# Fitting a minibinder to a heptose phosphatase

This site poses a problem of mixed chemistry: exposed aromatic and aliphatic side chains lie among acidic and basic ones. A binder has to cover the oily groups without leaving the charged ones short of water or partners.

The target is D,D-heptose 1,7-bisphosphate phosphatase from the Bacteroidota/Chlorobiota group. All structures and outcomes here are computed predictions, unverified by experiment.

Target sequence: MNKCFFFDRDGIVNTRKYDGYIKSYDEFEFIPEFLEIFKLTEKLGFLKIVITNQQGIGKGLMTEEELNTIHKLMQFNLYQKLGFSFDDIYYCPDLADSGSKTRKPEPGMLLEAIEKWNIDNNESYFIGDSESDALAGQRAGIKTILIGDFTKNKATFVFSNFTELINNFDKVIRE

Starting binder, 65 residues: MEEILRRAIEILEKMLMPLYKRRRDSDDDKGDSGVNDGKKTSFIIKILKSIADTLLDKFFEERRR

A model of the two together, with the target as the first chain:
Amino acid sequence: MNKCFFFDRDGIVNTRKYDGYIKSYDEFEFIPEFLEIFKLTEKLGFLKIVITNQQGIGKGLMTEEELNTIHKLMQFNLYQKLGFSFDDIYYCPDLADSGSKTRKPEPGMLLEAIEKWNIDNNESYFIGDSESDALAGQRAGIKTILIGDFTKNKATFVFSNFTELINNFDKVIRE
Amino acid sequence: MEEILRRAIEILEKMLMPLYKRRRDSDDDKGDSGVNDGKKTSFIIKILKSIADTLLDKFFEERRR
């Protein structure tokens, strides 16, 4: 079985677009601290997988083709910077109010990745910046890390910012 | 071959970034000469993106080996 680090995309991998959706790669900026966490997960032998809600597609504001190009350029640029990239990427185009069984906080994308990659839930983590991320991870039976202003009971681990996570990464992986 | 493929992808990305910005700026315009520029920009993006997608697919296929 493989251990995996799952990543929310917006607000974890890339800077959030405050008033909309990232519709083309020119709007995509890596969060520098993400790159440090990403290197740590690679060094420790984790699979690295993106799990992202992308309702801009369901709203008709962008296409799956456009999203796929964004992700291919993301992977190319990660590889150029670091020599490795994500092992897989899952996205959900469904609208928030659609009753989707795939869109976070539903665990559908996580469960699909766990089956595809033979992932050990007990050795795996999901990092996100919203309560829907933590709930999806909990429902999938994996440990959760929330970055932001959350109470400690919202996830397995809660840190105010990436620097706190980086400074405590060894503690997170041991526990 | 991998070096040539990597450089081609880098060039296409550098061409695409200002075109994406120009298209976004054109979408915010009120429909003057920007309308014709927006259509031309979107067409060029479509062509360059199609080439880039093909090269990116080949790049990652070779990386898997």

Two binder helices face a mostly helical target surface that includes Y25, D26 and E27 and the stretch from E65 to Q80. Every change is made in the binder, and each variant is compared with the incumbent, the best design so far.

## K21H/L56N

Should we expect K21H/L56N to leave binding intact, or alter it? Predicted binding falls sharply, and the variant finds no reliable placement. Binder K21, in the first helix, only grazes target D26, while L56, in the second, rests on target K72, L73 and F76. A polar asparagine probably suits that oily patch poorly, though either change could be responsible.

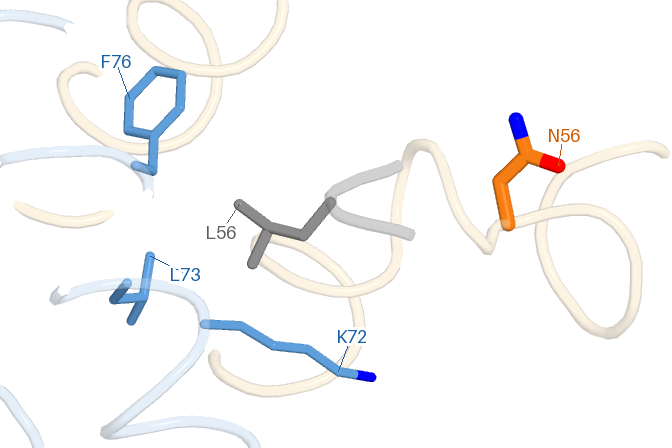
L56N, laid onto the earlier pose beside target K72, L73 and F76, with the old side chain gray, the new one orange and target residues blue. Dashes in these pictures mark polar contacts in a single prediction; the text follows the consensus of the predictions, so the two can differ.

## K21F/R63D

Could K21F/R63D strengthen binding? No, it is predicted to weaken it greatly, leaving the pose uncertain. Binder R63, near the end of the second helix, lies against target Y79, and a short aspartate may not cover that ring. K21 is replaced too, so the causes cannot be separated.

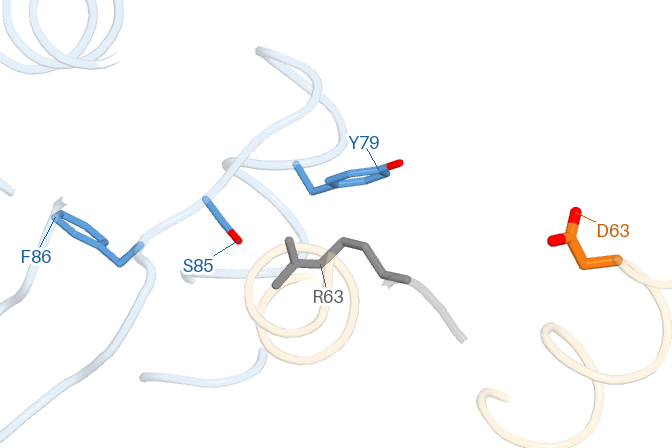
R63D, laid onto the earlier pose near target Y79, S85 and F86.

## Y20L

Is there any binding penalty from Y20L? Yes, a large one is predicted. In the binder's first helix, leucine touches target S24 and D26 just as tyrosine does, although binder K49 loses its salt bridge to target E65. These contacts explain little; tyrosine's broad ring and hydroxyl may better suit this polar surface.

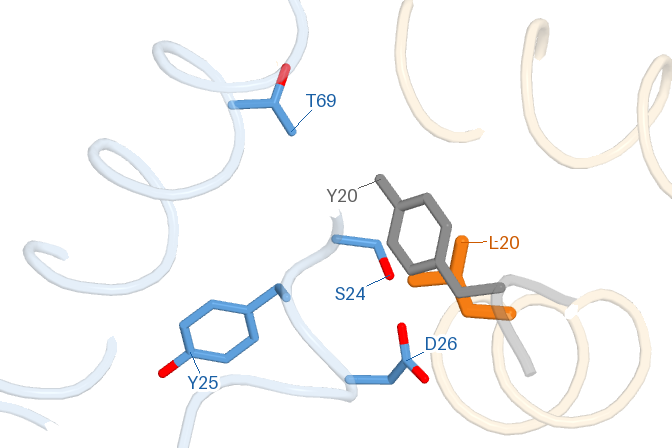
Y20L with target S24, Y25, D26 and T69.

## F59L

Does F59L gain affinity? No, modelled affinity drops steeply, with no dependable pose. Binder F59, in the second helix, sits against target F76 and Y79. Leucine is also hydrophobic, so the loss suggests that these rings need a larger, flatter partner.

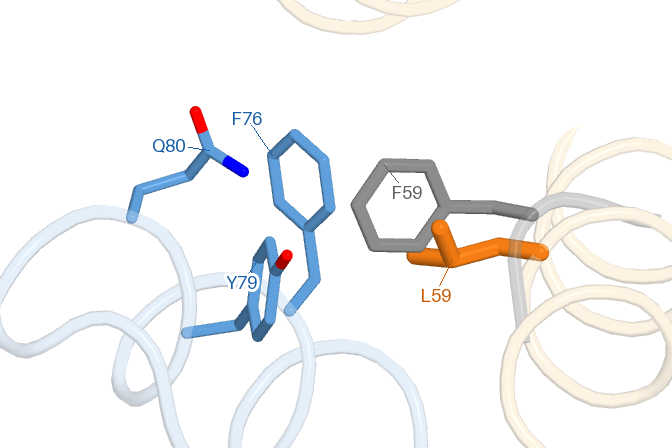
F59L, laid onto the earlier pose beside target F76, Y79 and Q80.

## D57F

What does D57F do to affinity? It greatly reduces predicted affinity, and the binder no longer docks convincingly. Binder D57, in the second helix, forms a salt bridge with target K72. Phenylalanine adds bulk and cannot balance that charge, which plausibly explains the loss.

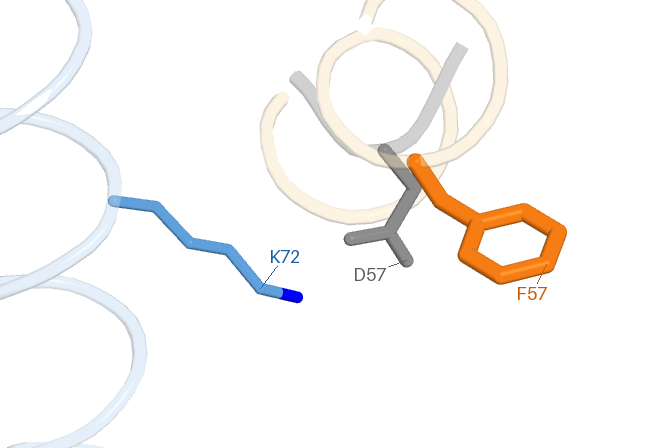
D57F, laid onto the earlier pose beside target K72.

## K21L

Would K21L preserve binding, or shift it? It shifts predicted binding far downward, leaving no trustworthy pose. The slight contact between binder K21 and target D26 does not explain this, though attraction to the acidic patch may matter. The result also means that replacing K21 could account for both earlier losses involving it.

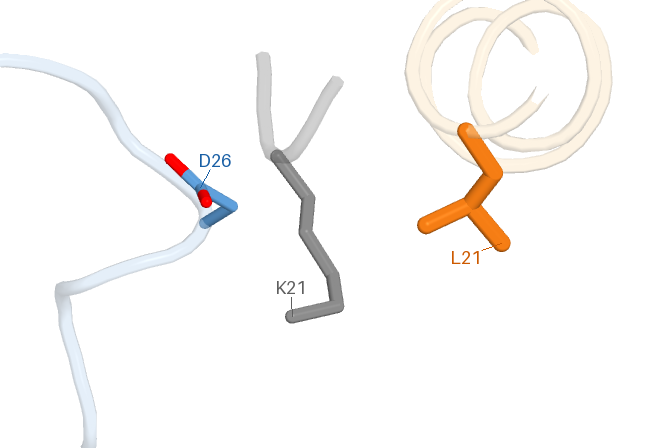
K21L, laid onto the earlier pose near target D26.

## K49G

Could K49G boost binding? No, predicted binding stays about level, and the incumbent remains. Binder K49, in the second helix, pairs with target E65 and leans on T69, while glycine makes no lasting contact. This salt bridge appears dispensable, perhaps because water solvates both charges well.

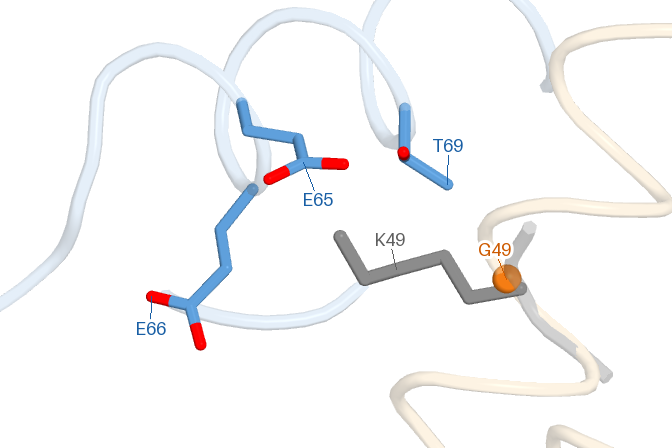
K49G with target E65, E66 and T69.

## R6Q/F60H

Does R6Q/F60H carry a binding penalty? Yes, a heavy one in the model, and no clear pose emerges. Binder R6, early in the first helix, lies on target F76 and Q80, while F60, in the second, meets target Q75 and F76. Both replacements are smaller, so either may leave that ring poorly covered.

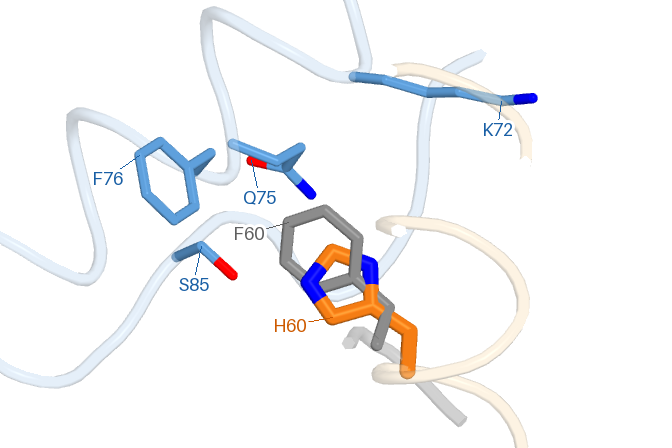
F60H, laid onto the earlier pose near target K72, Q75, F76 and S85.

## M17H/D53W

Is M17H/D53W a gain in affinity? No, expected affinity is far lower, and the placement is unreliable. Binder M17, in the first helix, rests on target Y25 and D26. Binder D53, in the second, hydrogen-bonds to target T69 close to the like charge of E65. Histidine may fit less readily than flexible methionine, or tryptophan may be too bulky.

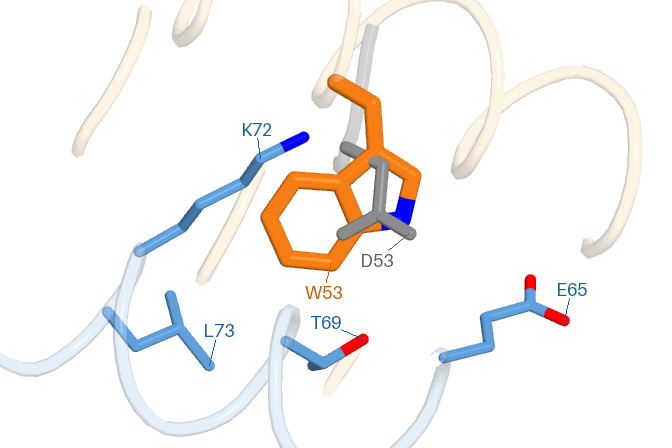
D53W with target E65, T69, K72 and L73.

## R6L/D57L

How does R6L/D57L affect affinity? Computed affinity falls a long way, without a settled pose. The changes remove the arginine lying on target F76 and Q80 and the aspartate paired with target K72. The loss echoes D57F, but R6L may contribute.

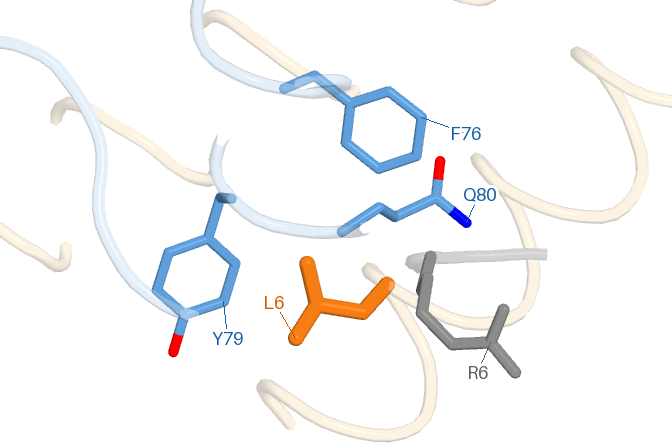
R6L with target F76, Y79 and Q80.

## E10M/R24Y

Should E10M/R24Y leave binding as it is, or move it? Predicted binding moves sharply for the worse. In the binder's first helix, M10 keeps the contact E10 has with target F76. Binder Y24, however, only brushes target K17 and E27, where R24 forms salt bridges with target D26 and E27. The link from binder K49 to target E65 also disappears. Losing arginine's charge is the likelier cause, though it is not isolated.

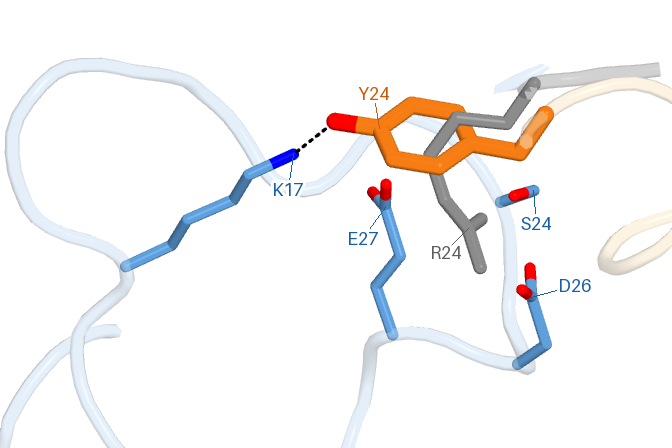
R24Y with target K17, S24, D26 and E27.

## L56I

Could L56I strengthen binding? Yes, it is predicted to, and this variant becomes the incumbent. Isoleucine touches the same target residues as leucine: K72, L73 and F76. Nearby, binder D53 now settles against target T69 and K72, and binder F60 reaches target Y79. Moving the side chain's branch closer to the backbone seems to seat the second helix more snugly while keeping the position hydrophobic.

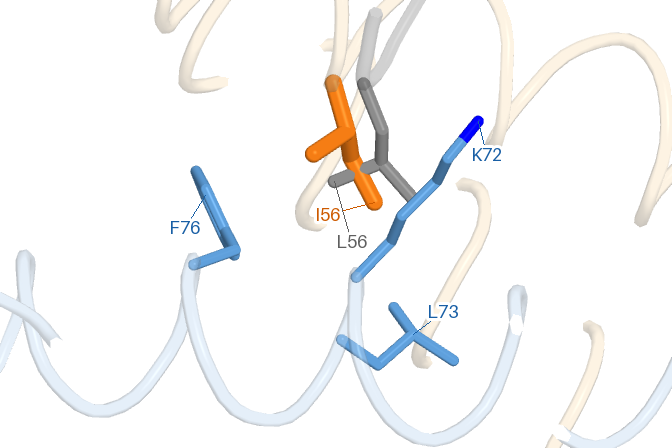
L56I with target K72, L73 and F76.

## K49G/D53V

Is there a binding cost to K49G/D53V? None; the model predicts a gain, and both changes join L56I in the incumbent. Binder G49 gives up the salt bridge to target E65 and barely reaches T69. Binder V53 loses aspartate's hydrogen bond to target T69 but still lies against T69 and K72. Elsewhere, binder Y20 gains contact with target Y25, and binder E10 loses a hydrogen bond to target Q80.

A compact hydrophobic group plausibly suits threonine's methyl and lysine's hydrocarbon stem, and it removes an acid near target E65. K49G alone makes little difference in the starting design, which points toward valine, but D53V is never tested by itself.

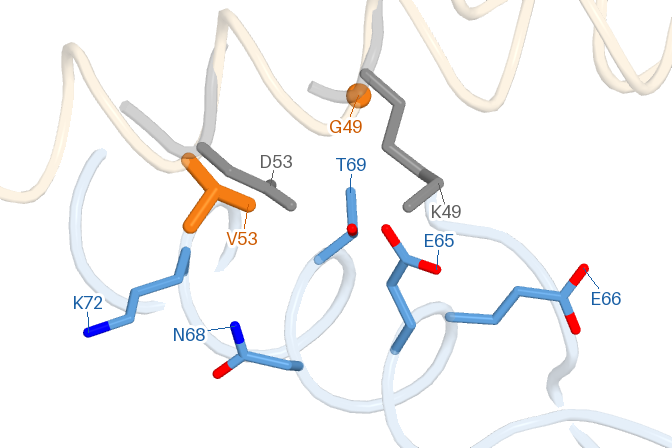
D53V and K49G with target E65, E66, N68, T69 and K72.

## R23K/I56S

Does R23K/I56S improve affinity? No, predicted affinity is much lower. Binder R23, in the first helix, forms a salt bridge with target E66, whereas lysine holds no stable contact. Binder S56 leaves target L73 and F76 and only grazes K72, and binder E13 also slips off target L73. Uncovering the oily patch probably hurts, though the lost salt bridge may too.

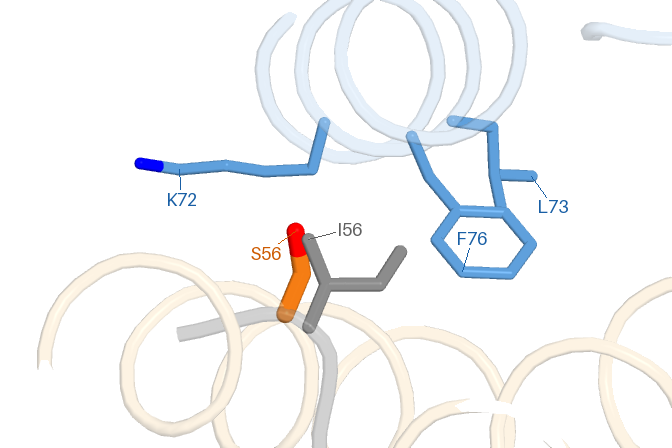
I56S with target K72, L73 and F76.

## Y20K/R63Y

What does Y20K/R63Y do to affinity? It cuts modelled affinity severely and leaves the docking unresolved. In the incumbent, binder Y20 spans target S24, Y25 and D26, and binder R63 both lies on and hydrogen-bonds to target Y79. Lysine, like leucine, lacks the ring that position 20 seems to need, although R63Y could share the blame.

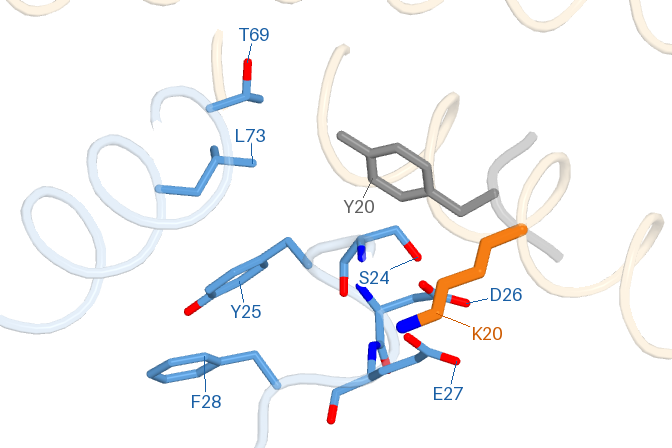
Y20K, laid onto the earlier pose near target S24, Y25, D26, E27, F28, T69 and L73.

## M17N

Will M17N keep binding intact, or alter it? Predicted binding becomes far weaker, with no convincing pose. Binder M17 offers a nonpolar surface to target Y25 and D26. Asparagine may place a polar amide there with no partner, and it is also less inclined to form a helix.

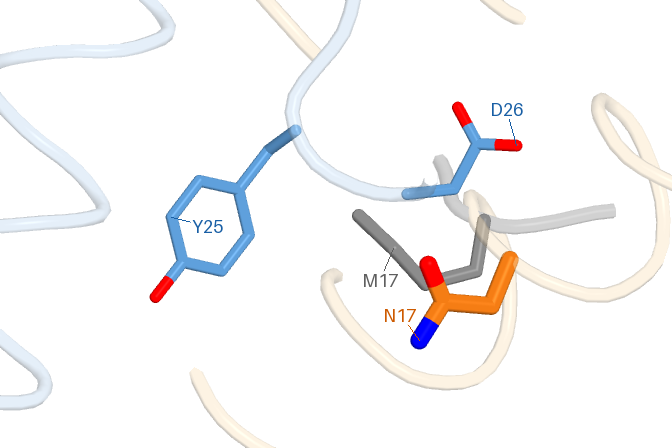
M17N with target Y25 and D26.

## M17A/F59W

Could M17A/F59W boost binding? No, expected binding is about the same, so the incumbent stays. Binder A17 only skims target D26, while W59 keeps phenylalanine's contacts with target F76 and Y79. Binder R24 gains a hydrogen bond to target S24 and closer contact with E27, but binder Y20 leaves target Y25. Position 17 may tolerate a small nonpolar residue, and position 59 a larger ring, unless the effects offset each other.

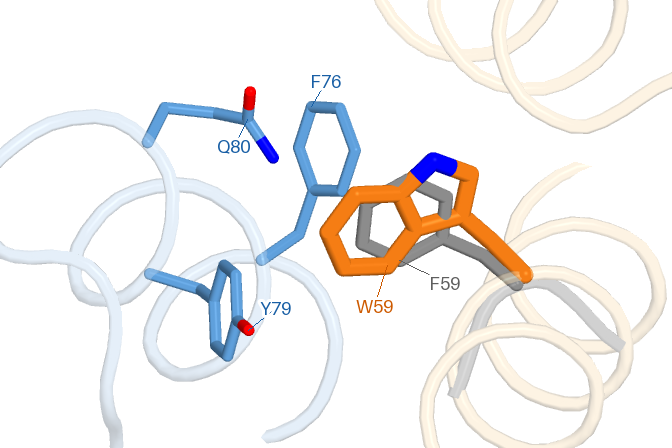
F59W with target F76, Y79 and Q80.

## What this target wants

The best design carries K49G/D53V/L56I. It has a confidently modelled interface and is predicted to bind better than the start.

Final binder: MEEILRRAIEILEKMLMPLYKRRRDSDDDKGDSGVNDGKKTSFIIKILGSIAVTLIDKFFEERRR

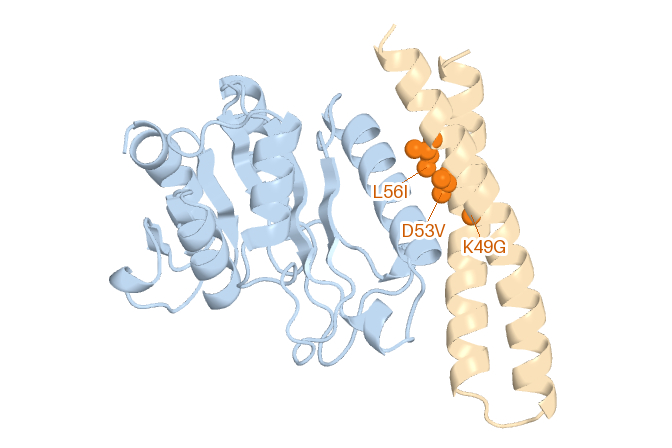
The whole final complex, with the target pale blue, the binder pale orange and side chains that differ from the start as orange spheres.

The predictions favor a hydrophobic center over target L73, F76 and Y79: isoleucine at binder position 56 and an aromatic ring at 59, supported by F60. Beside it, they favor compact V53 against target T69 and K72, paired with glycine at 49, where lysine appears unnecessary.

Around that center, they favor keeping binder D57 opposite target K72, Y20 across target S24 to D26, a nonpolar residue at 17, and K21 despite its slight contact. Binder R23 and R24 complement the target's acids, while R6 and R63 lie on its rings, but the evidence for these arginines and for F60 comes only from paired changes.

The model argues against polar residues at binder positions 17 and 56, leucine in place of the rings at 20 and 59, and hydrophobic replacements for K21 or D57.